# Substitutions in a minibinder against a DUF309 protein

Let us begin with the surface the binder covered. Our target was a DUF309 domain-containing protein from a Planctomycetota bacterium, and the site spanned two helical stretches, far apart in sequence, plus nearby loops. Every structure and every change in binding I describe was predicted by computation, never measured.

The target sequence: MKPAAFSAPPTWWNDVRTGAACYDAGHYWDAHEHWERAWKAHLDLHRHYLKGMIQLTAVCHHLARGKPRAARALLDRGPLHLTDNHPLSWPFDTAHLLAVAAVLARSIDRGGHPRPPKLGLVRMMEAWALDHLMATGAAAPCDHTSATATGKPSPP

The starting design, an 87-residue minibinder: MVARLARQLRRFLRRAFRRASGSSEPDPAFERLLERLLARFRRHVAAGEDPRAVARRAARVGIQIIQIRFPDGELDDYEEFFRELER

Backbone model:
């Protein structure tokens, strides 16, 4: 029986996957739109990582348009959503993405006009699926197997 | 039973790849991924996991890998594959 939290897990996963393909093809706004749809549909910790990915597409959109100052402003807030531990259920290498974001910020701070980075997101997803999904049997976008009450801890 | 399940998995995923890609030509990169997936299937079974459950898991992972490459591709309903495993 499929988890009830996301009645259409293939749709959510399709948006994550299609956004990765769009990003790799240089279509940053299309990636933004797909990941925003996935973000709106999520109710778990994957939302956090999706928000970081969405902000990265906005950074890249501005870089592609020759607007490094606008991209730089987004780098103060957006990629920080990727600072938490990389869960086994998430297909993108957040440590690598944070390192790339730092390089972009330094380049802009030195007066550079960096191009959007090549990330190989589709390859990351393939490697993750082979190595991690077989070990657990859970699909990362569908690992929300049940809502065991709403007892989320309060923030400090 | 393990050898039979491995043959069924290989056949199923090759068919799914051909449909999603729209090509009947072999893809060496996919064949390498398929063999690595089958090797993992065998390791989980050798470790004592239920062979049919591992085959179902491997089928789902294979479909997800194919969907990563061909997000707009046509894919068979893998639930039909699961029904065939029970026979």
């Amino acid at each position: 029986m499929k988890p009830a939290a996301f009645s259409a897990p293939p749709t959510w996963w399709n948006d994550v996957r299609t956004g990765a393909a769009c990003y790799d093809a240089g279509h940053y706004w299309d990636a933004h739109e797909h990941w925003e749809r996935a973000w709106k549909a999520h109710l778990d910790l994957h939302r956090h990582y999706l928000k970081g990915m969405i902000q990265l597409t906005a950074v890249c959109h501005h870089l592609a348009r020759g607007k490094p100052r606008a991209a730089r402003a987004l780098l103060d807030r957006g990629p920080l959503h990727l600072t938490d531990n990389h869960p086994l259920s998430w297909p993108f290498d957040t440590a690598h993405l944070l390192a790339v974001a730092a390089v972009l910020a330094r380049s802009i701070d030195r007066g550079g006009h960096p191009r959007p980075p090549k990330l190989g997101l589709v390859r990351m997803m393939e490697a993750w699926a082979l190595d991690h999904l077989m070990a657990t049997g859970a699909a990362a976008p569908c690992d929300h197997t049940s809502a065991t009450a709403t007892g989320k801890p309060s923030p400090p | 039973m393990v050898a039979r399940l491995a043959r069924q998995l290989r056949r199923f995923l090759r068919r799914a790849f051909r449909r999603a890609s729209g090509s009947s030509e072999p893809d060496p990169a996919f064949e390498r991924l398929l063999e690595r997936l089958l090797a993992r299937f065998r390791r989980h079974v050798a470790a004592g996991e239920d062979p049919r459950a591992v085959a179902r898991r491997a089928a789902r992972v294979g479909i997800q890998i194919i969907q990563i490459r061909f997000p707009d591709g046509e894919l068979d309903d893998y639930e039909e594959f699961f029904r065939e495993l029970e026979r």

Each trial modified the running best, and every substituted residue belonged to the binder.

## Leu85→Ile

Leu85 sat in helix 4. I cannot say what it touched, because the starting design could not be placed reliably on the target. In the Leu85→Ile variant, the binder's predicted hold was stronger, and this became the running best. Ile85 made no consistent contact with the target, so the contacts leave the gain unexplained.

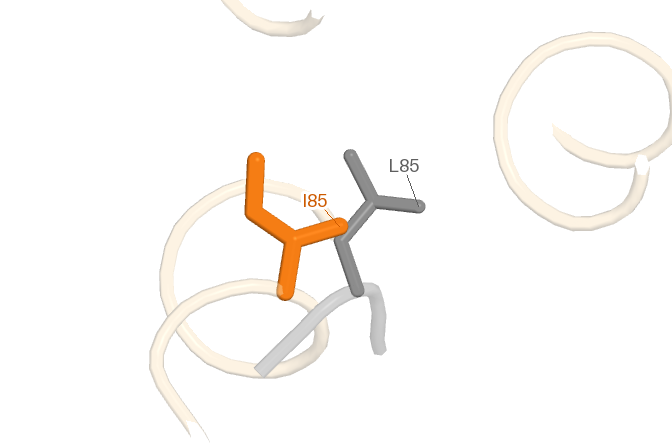
Leu85→Ile, with no target residue near enough to draw; close-ups show old side chains in gray, new ones in orange and target residues in blue. Each close-up shows one of several predicted models, with close polar atoms joined by dashes; the discussion ignores those that don't recur across predictions.

## Arg40→Tyr + Arg69→Leu

Arg40, in helix 2, lay against target Leu130 and Met134 and formed a salt bridge with Asp131. Arg69, in helix 3, paired with target Glu126. As a result of these substitutions, predicted affinity decreased sharply, and the running best stayed. The variant had no dependable placement. Removing two positive partners of acidic residues probably hurt, though we cannot divide the blame.

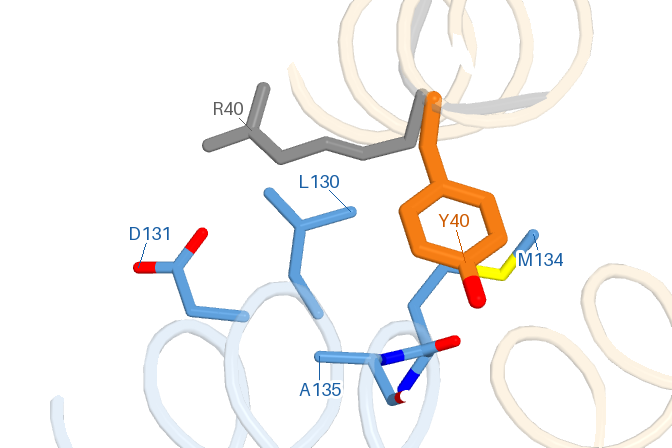
Arg40→Tyr, overlaid on the earlier pose, with target Leu130, Asp131 and Met134.

## Leu37→Phe

Leu37, in helix 2, rested on target Leu130 and Met134. In this model, Leu37→Phe appeared to leave the binder worse at binding, so leucine stayed. No clear binding arrangement emerged. Phenylalanine is also hydrophobic, but its rigid ring may have been too bulky here.

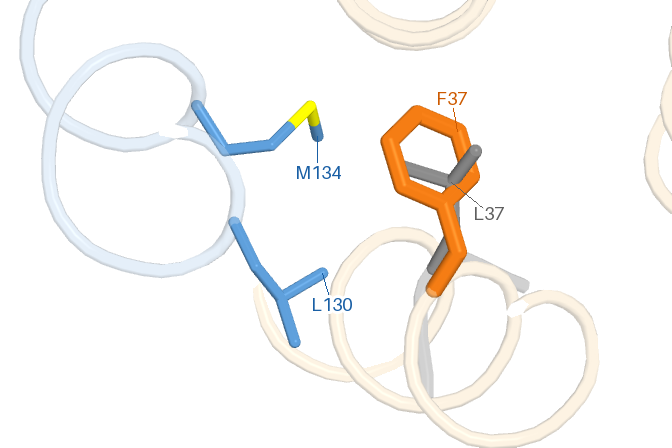
Leu37→Phe beside target Leu130 and Met134.

## Gln64→Glu + Arg69→Trp

Both positions lay in helix 3. Gln64 only grazed target Leu133, Ala139 and Ala140, while Arg69 had its salt bridge to Glu126. The binder with this pair was predicted to outbind the running best by a wide margin, and replaced it.

Glu64 hydrogen-bonded to target Trp13, formed a salt bridge with Arg17 and packed against Ala140. Trp69 lay against target Glu126 and hydrogen-bonded to it. Elsewhere, binder Arg40 gained a hydrogen bond to the target's Leu130 backbone, His44 reached target Ala135 and Val61 reached target Ala129, while Ile68 lost target Glu126. A carboxylate meeting two hydrogen-bond donors is an attractive explanation, but neither substitution was tested alone.

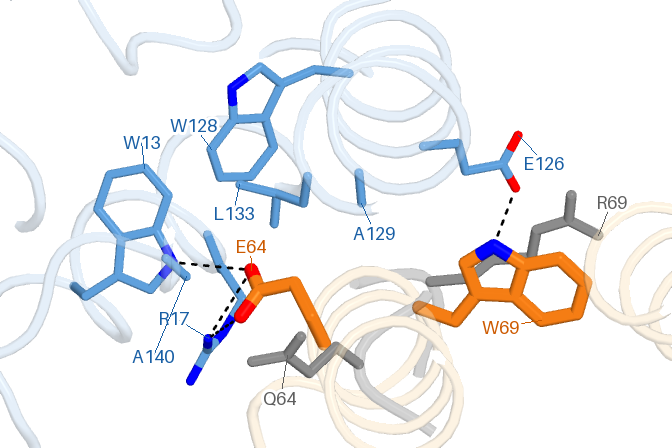
Gln64→Glu + Arg69→Trp, with target residues including Trp13, Arg17, Glu126 and Ala140.

## Arg57→Glu + Val61→Ala

In helix 3, Arg57 hydrogen-bonded to the backbone of target Met134 and leaned on Met134 and Gly137. Val61 nestled against target Ala129, Leu133 and Met134. For this variant, the computed strength of binding shrank greatly, and we kept the running best. Its placement was uncertain. Glutamate cannot donate arginine's hydrogen bond, and alanine fills less space than valine; either could have mattered.

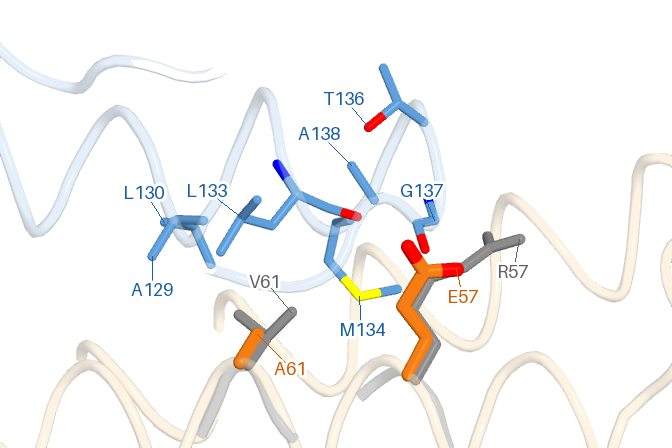
Arg57→Glu + Val61→Ala, overlaid on the earlier pose, with target Ala129, Leu133, Met134 and Gly137.

## Arg36→Phe + His44→Phe

Along helix 2, Arg36 touched target Leu130, and His44 touched target Met134 and Ala135. When we looked at phenylalanine in both places, the predicted call was much reduced binding, so neither was kept. No trustworthy complex emerged. Perhaps these positions, flanking the hydrophobic contact, needed side chains that also tolerate water.

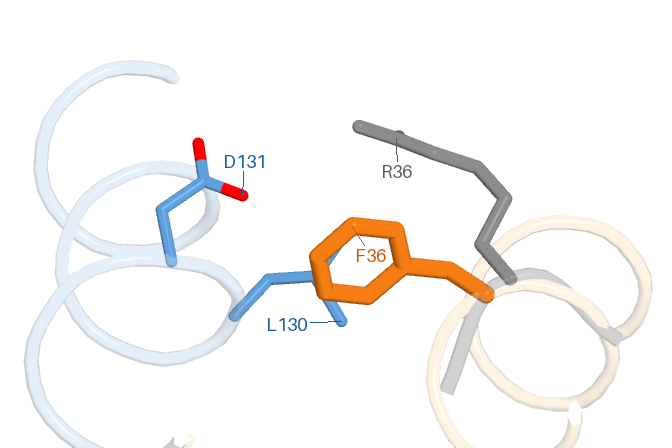
Arg36→Phe, overlaid on the earlier pose, with target Leu130 and Asp131.

## Val61→Phe + Glu74→Leu

Val61 sat against target Ala129, Leu133 and Met134, whereas Glu74, in a loop, merely brushed target Phe6. In this variant, the binder's modelled hold was far weaker, and the running best stood. Its position on the target was unresolved. With both smaller and larger residues at 61 faring badly, I suspect a snug fit for valine, although each came with a second substitution.

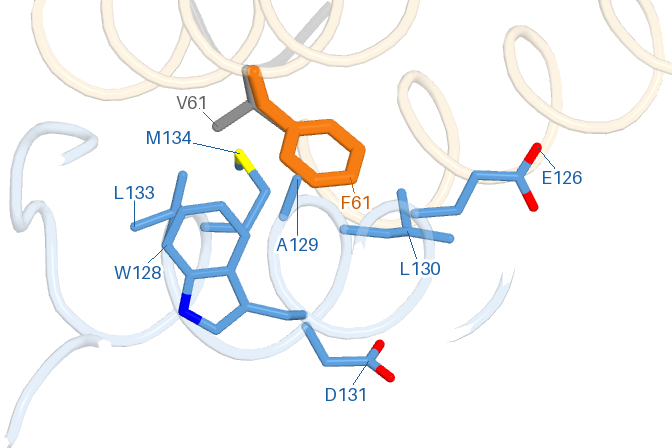
Val61→Phe, overlaid on the earlier pose, with target residues including Ala129, Leu133 and Met134.

## Arg57→Tyr

Arg57, you will recall, contacted target Met134 and Gly137 and bonded to the Met134 backbone. As a result of Arg57→Tyr alone, expected affinity decreased steeply, so arginine stayed. The variant could not be placed with confidence. Both tyrosine and glutamate probably lacked the flexible reach and positively charged donor suited to a backbone carbonyl near a helix end.

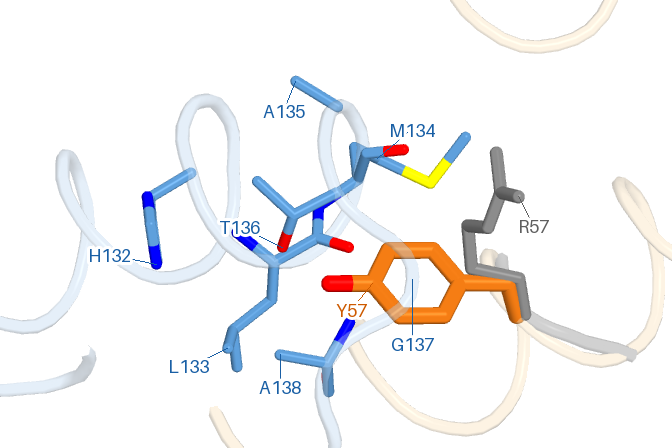
Arg57→Tyr, overlaid on the earlier pose, with target residues including Met134 and Gly137.

## Trp69→Arg + Phe70→Leu

Trp69 packed against target Glu126 and hydrogen-bonded to it; Phe70, in the following loop, had no lasting target contact. In this model, the pair appeared to leave the binder better at binding, giving us a new running best.

The pose shifted, Arg69 restored its salt bridge, and binder Ile68 regained target Glu126. Leu70 made no consistent contact. Charge pairing may have helped, though an indirect effect of Leu70 remains possible. Tryptophan was evidently dispensable, which points toward Glu64 as the source of the earlier gain.

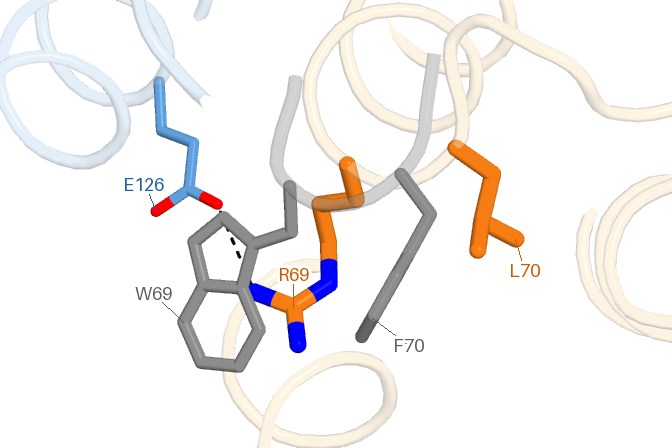
Trp69→Arg + Phe70→Leu, with target Glu126.

## Leu37→Thr + Asp77→Glu

Leu37 contacted target Leu130 and Met134, while Asp77, in the loop, had no regular partner on the target. The binder with this pair was predicted to underperform the running best badly, and was dropped.

Thr37 kept only Leu130, and Glu77 found no steady partner. As the pose moved, binder Asp27, Phe30 and Leu33 picked up target Arg123, Glu126 and Leu130, respectively. But binder Arg40 lost its backbone hydrogen bond, and Val61 lost target Ala129 and Met134. Threonine may have been too small and polar, where phenylalanine was too large.

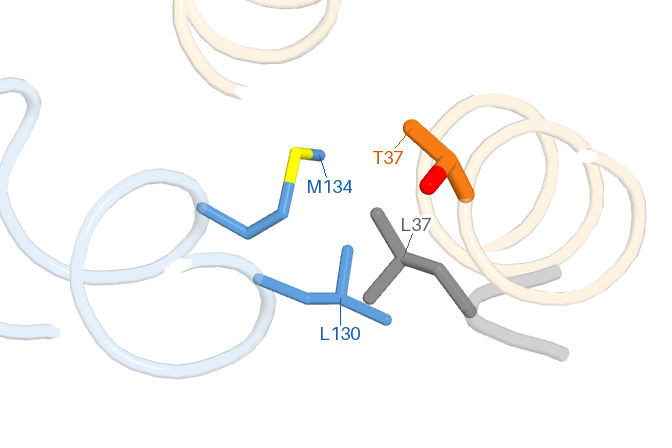
Leu37→Thr beside target Leu130 and Met134.

## Glu74→Asn + Phe82→Asn

Glu74 lightly touched target Phe6, and Phe82, in helix 4, had no stable target contact. For this variant, the predicted strength of binding persisted at about the same level, and the running best stayed. Neither asparagine engaged the target steadily, though binder Arg60 gained a hydrogen bond to the target's Gly137 backbone and Leu75 reached target Ser7. Both substituted positions seemed peripheral.

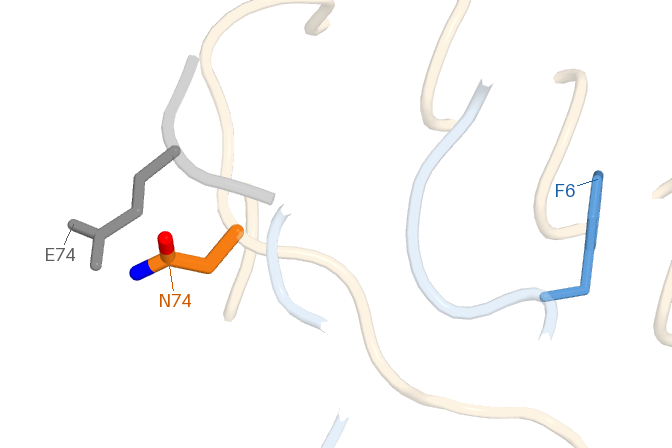
Glu74→Asn near target Phe6.

## Pro71→Ala + Glu79→Asp

Pro71, in the loop, packed against target Thr18, and its backbone hydrogen-bonded to Asn14. Glu79, in helix 4, made no sustained target contact. The predicted call for this pair was reduced binding, so we kept neither. The pose shifted, and Ala71's backbone bonded to Thr18 instead, without the packing; Asp79 found no steady partner. Proline's rigid ring may have held the loop in register.

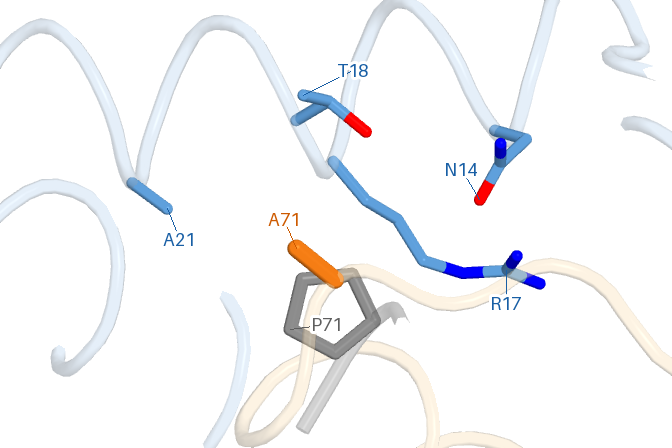
Pro71→Ala with target Asn14, Arg17, Thr18 and Ala21.

## Tyr78→Leu

Tyr78, in the loop, hydrogen-bonded to target Asp143. In the Tyr78→Leu variant, the binder's computed hold was essentially unchanged, and tyrosine stayed. Leu78 had no consistent target contact, and the pose moved. That hydrogen bond apparently added little, perhaps because water could substitute for it.

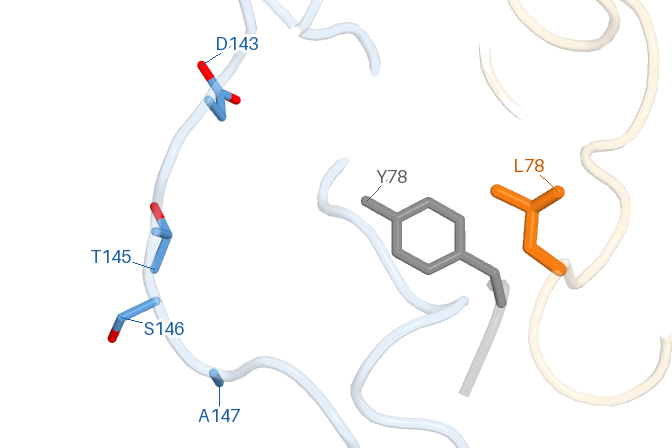
Tyr78→Leu near target Asp143, Thr145, Ser146 and Ala147.

## Gln67→Glu + Ile68→Asp

In helix 3, Gln67 lay along target Arg17 and hydrogen-bonded to it, while Ile68 packed against target Arg17, Met125 and Glu126. As a result of these substitutions, predicted affinity decreased greatly, and the running best stood. No reliable pose emerged. You might expect acids to suit Arg17, but Asp68 would have replaced hydrophobic packing with a negative charge near Glu126. Glu67's share is unknown.

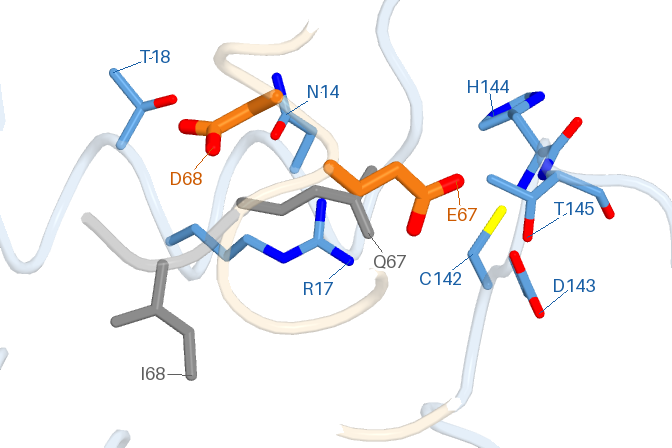
Gln67→Glu + Ile68→Asp, overlaid on the earlier pose, with target residues including Asn14, Arg17 and Thr18.

## Arg69→Tyr + Phe82→Glu

Arg69 formed its salt bridge with target Glu126, and Phe82 had no lasting target contact. In this model, the pair appeared to leave the binder much worse at binding, and was set aside.

In a shifted pose, Tyr69 packed against target Val122 and Glu126 and hydrogen-bonded to Glu126; Glu82 had no steady partner. Losing the salt bridge may have contributed, yet neutral tryptophan had served here before. Glu82 could instead have disturbed the binder's fold, although asparagine was tolerated there. The contacts do not settle it.

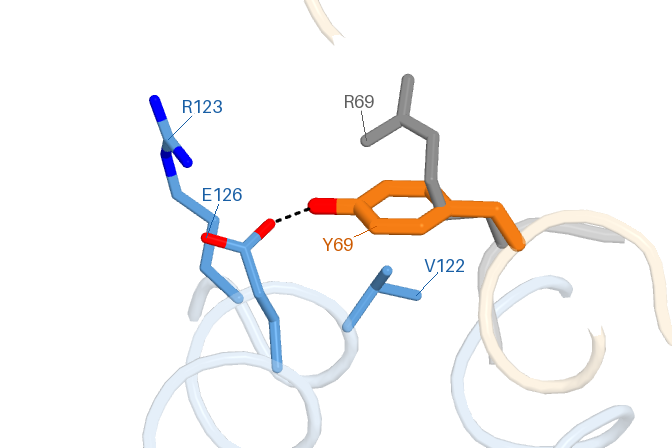
Arg69→Tyr with target Val122, Arg123 and Glu126.

## What this target wanted

The overall best carried Gln64→Glu + Phe70→Leu + Leu85→Ile, with position 69 back at arginine. It was predicted to bind far better than the starting design, through a confidently modelled interface.

Its sequence: MVARLARQLRRFLRRAFRRASGSSEPDPAFERLLERLLARFRRHVAAGEDPRAVARRAARVGIEIIQIRLPDGELDDYEEFFREIER

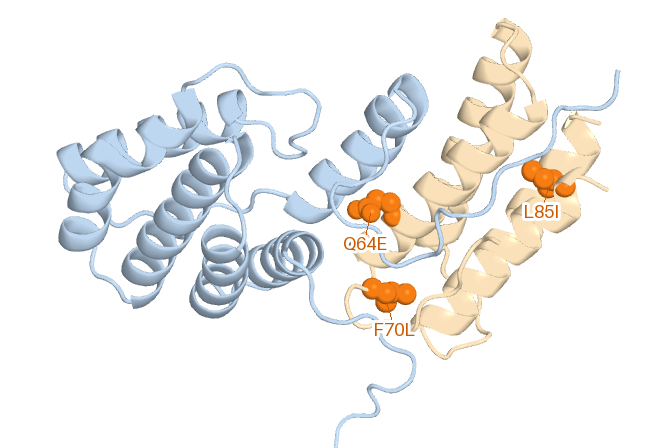
The final complex, with the target pale blue, the binder pale orange and side chains that differ from the start as orange spheres.

So what did the predictions favor? At the center, they favored well-fitted aliphatic side chains, binder Leu37 and Val61, against the target patch of Ala129, Leu130, Leu133 and Met134. Binder Ile65 joined that packing, and Ile68 extended it toward target Met125.

Around that core, they favored complementary polar groups: binder Glu64 facing target Trp13 and Arg17, Arg40 facing target Asp131, Arg69 facing target Glu126, and Arg57 donating to the target's Met134 backbone. Binder Gln67 and Pro71 also met the target's N-terminal helical stretch, while positions 74, 78 and 82 tolerated the odd change.

The predictions argued against phenylalanine at binder position 37 and tyrosine at 57. With less certainty, because those substitutions came in pairs, they also discouraged shrinking 37, resizing 61, putting an acid at 68 and replacing the polar residues of helix 2 with aromatic ones.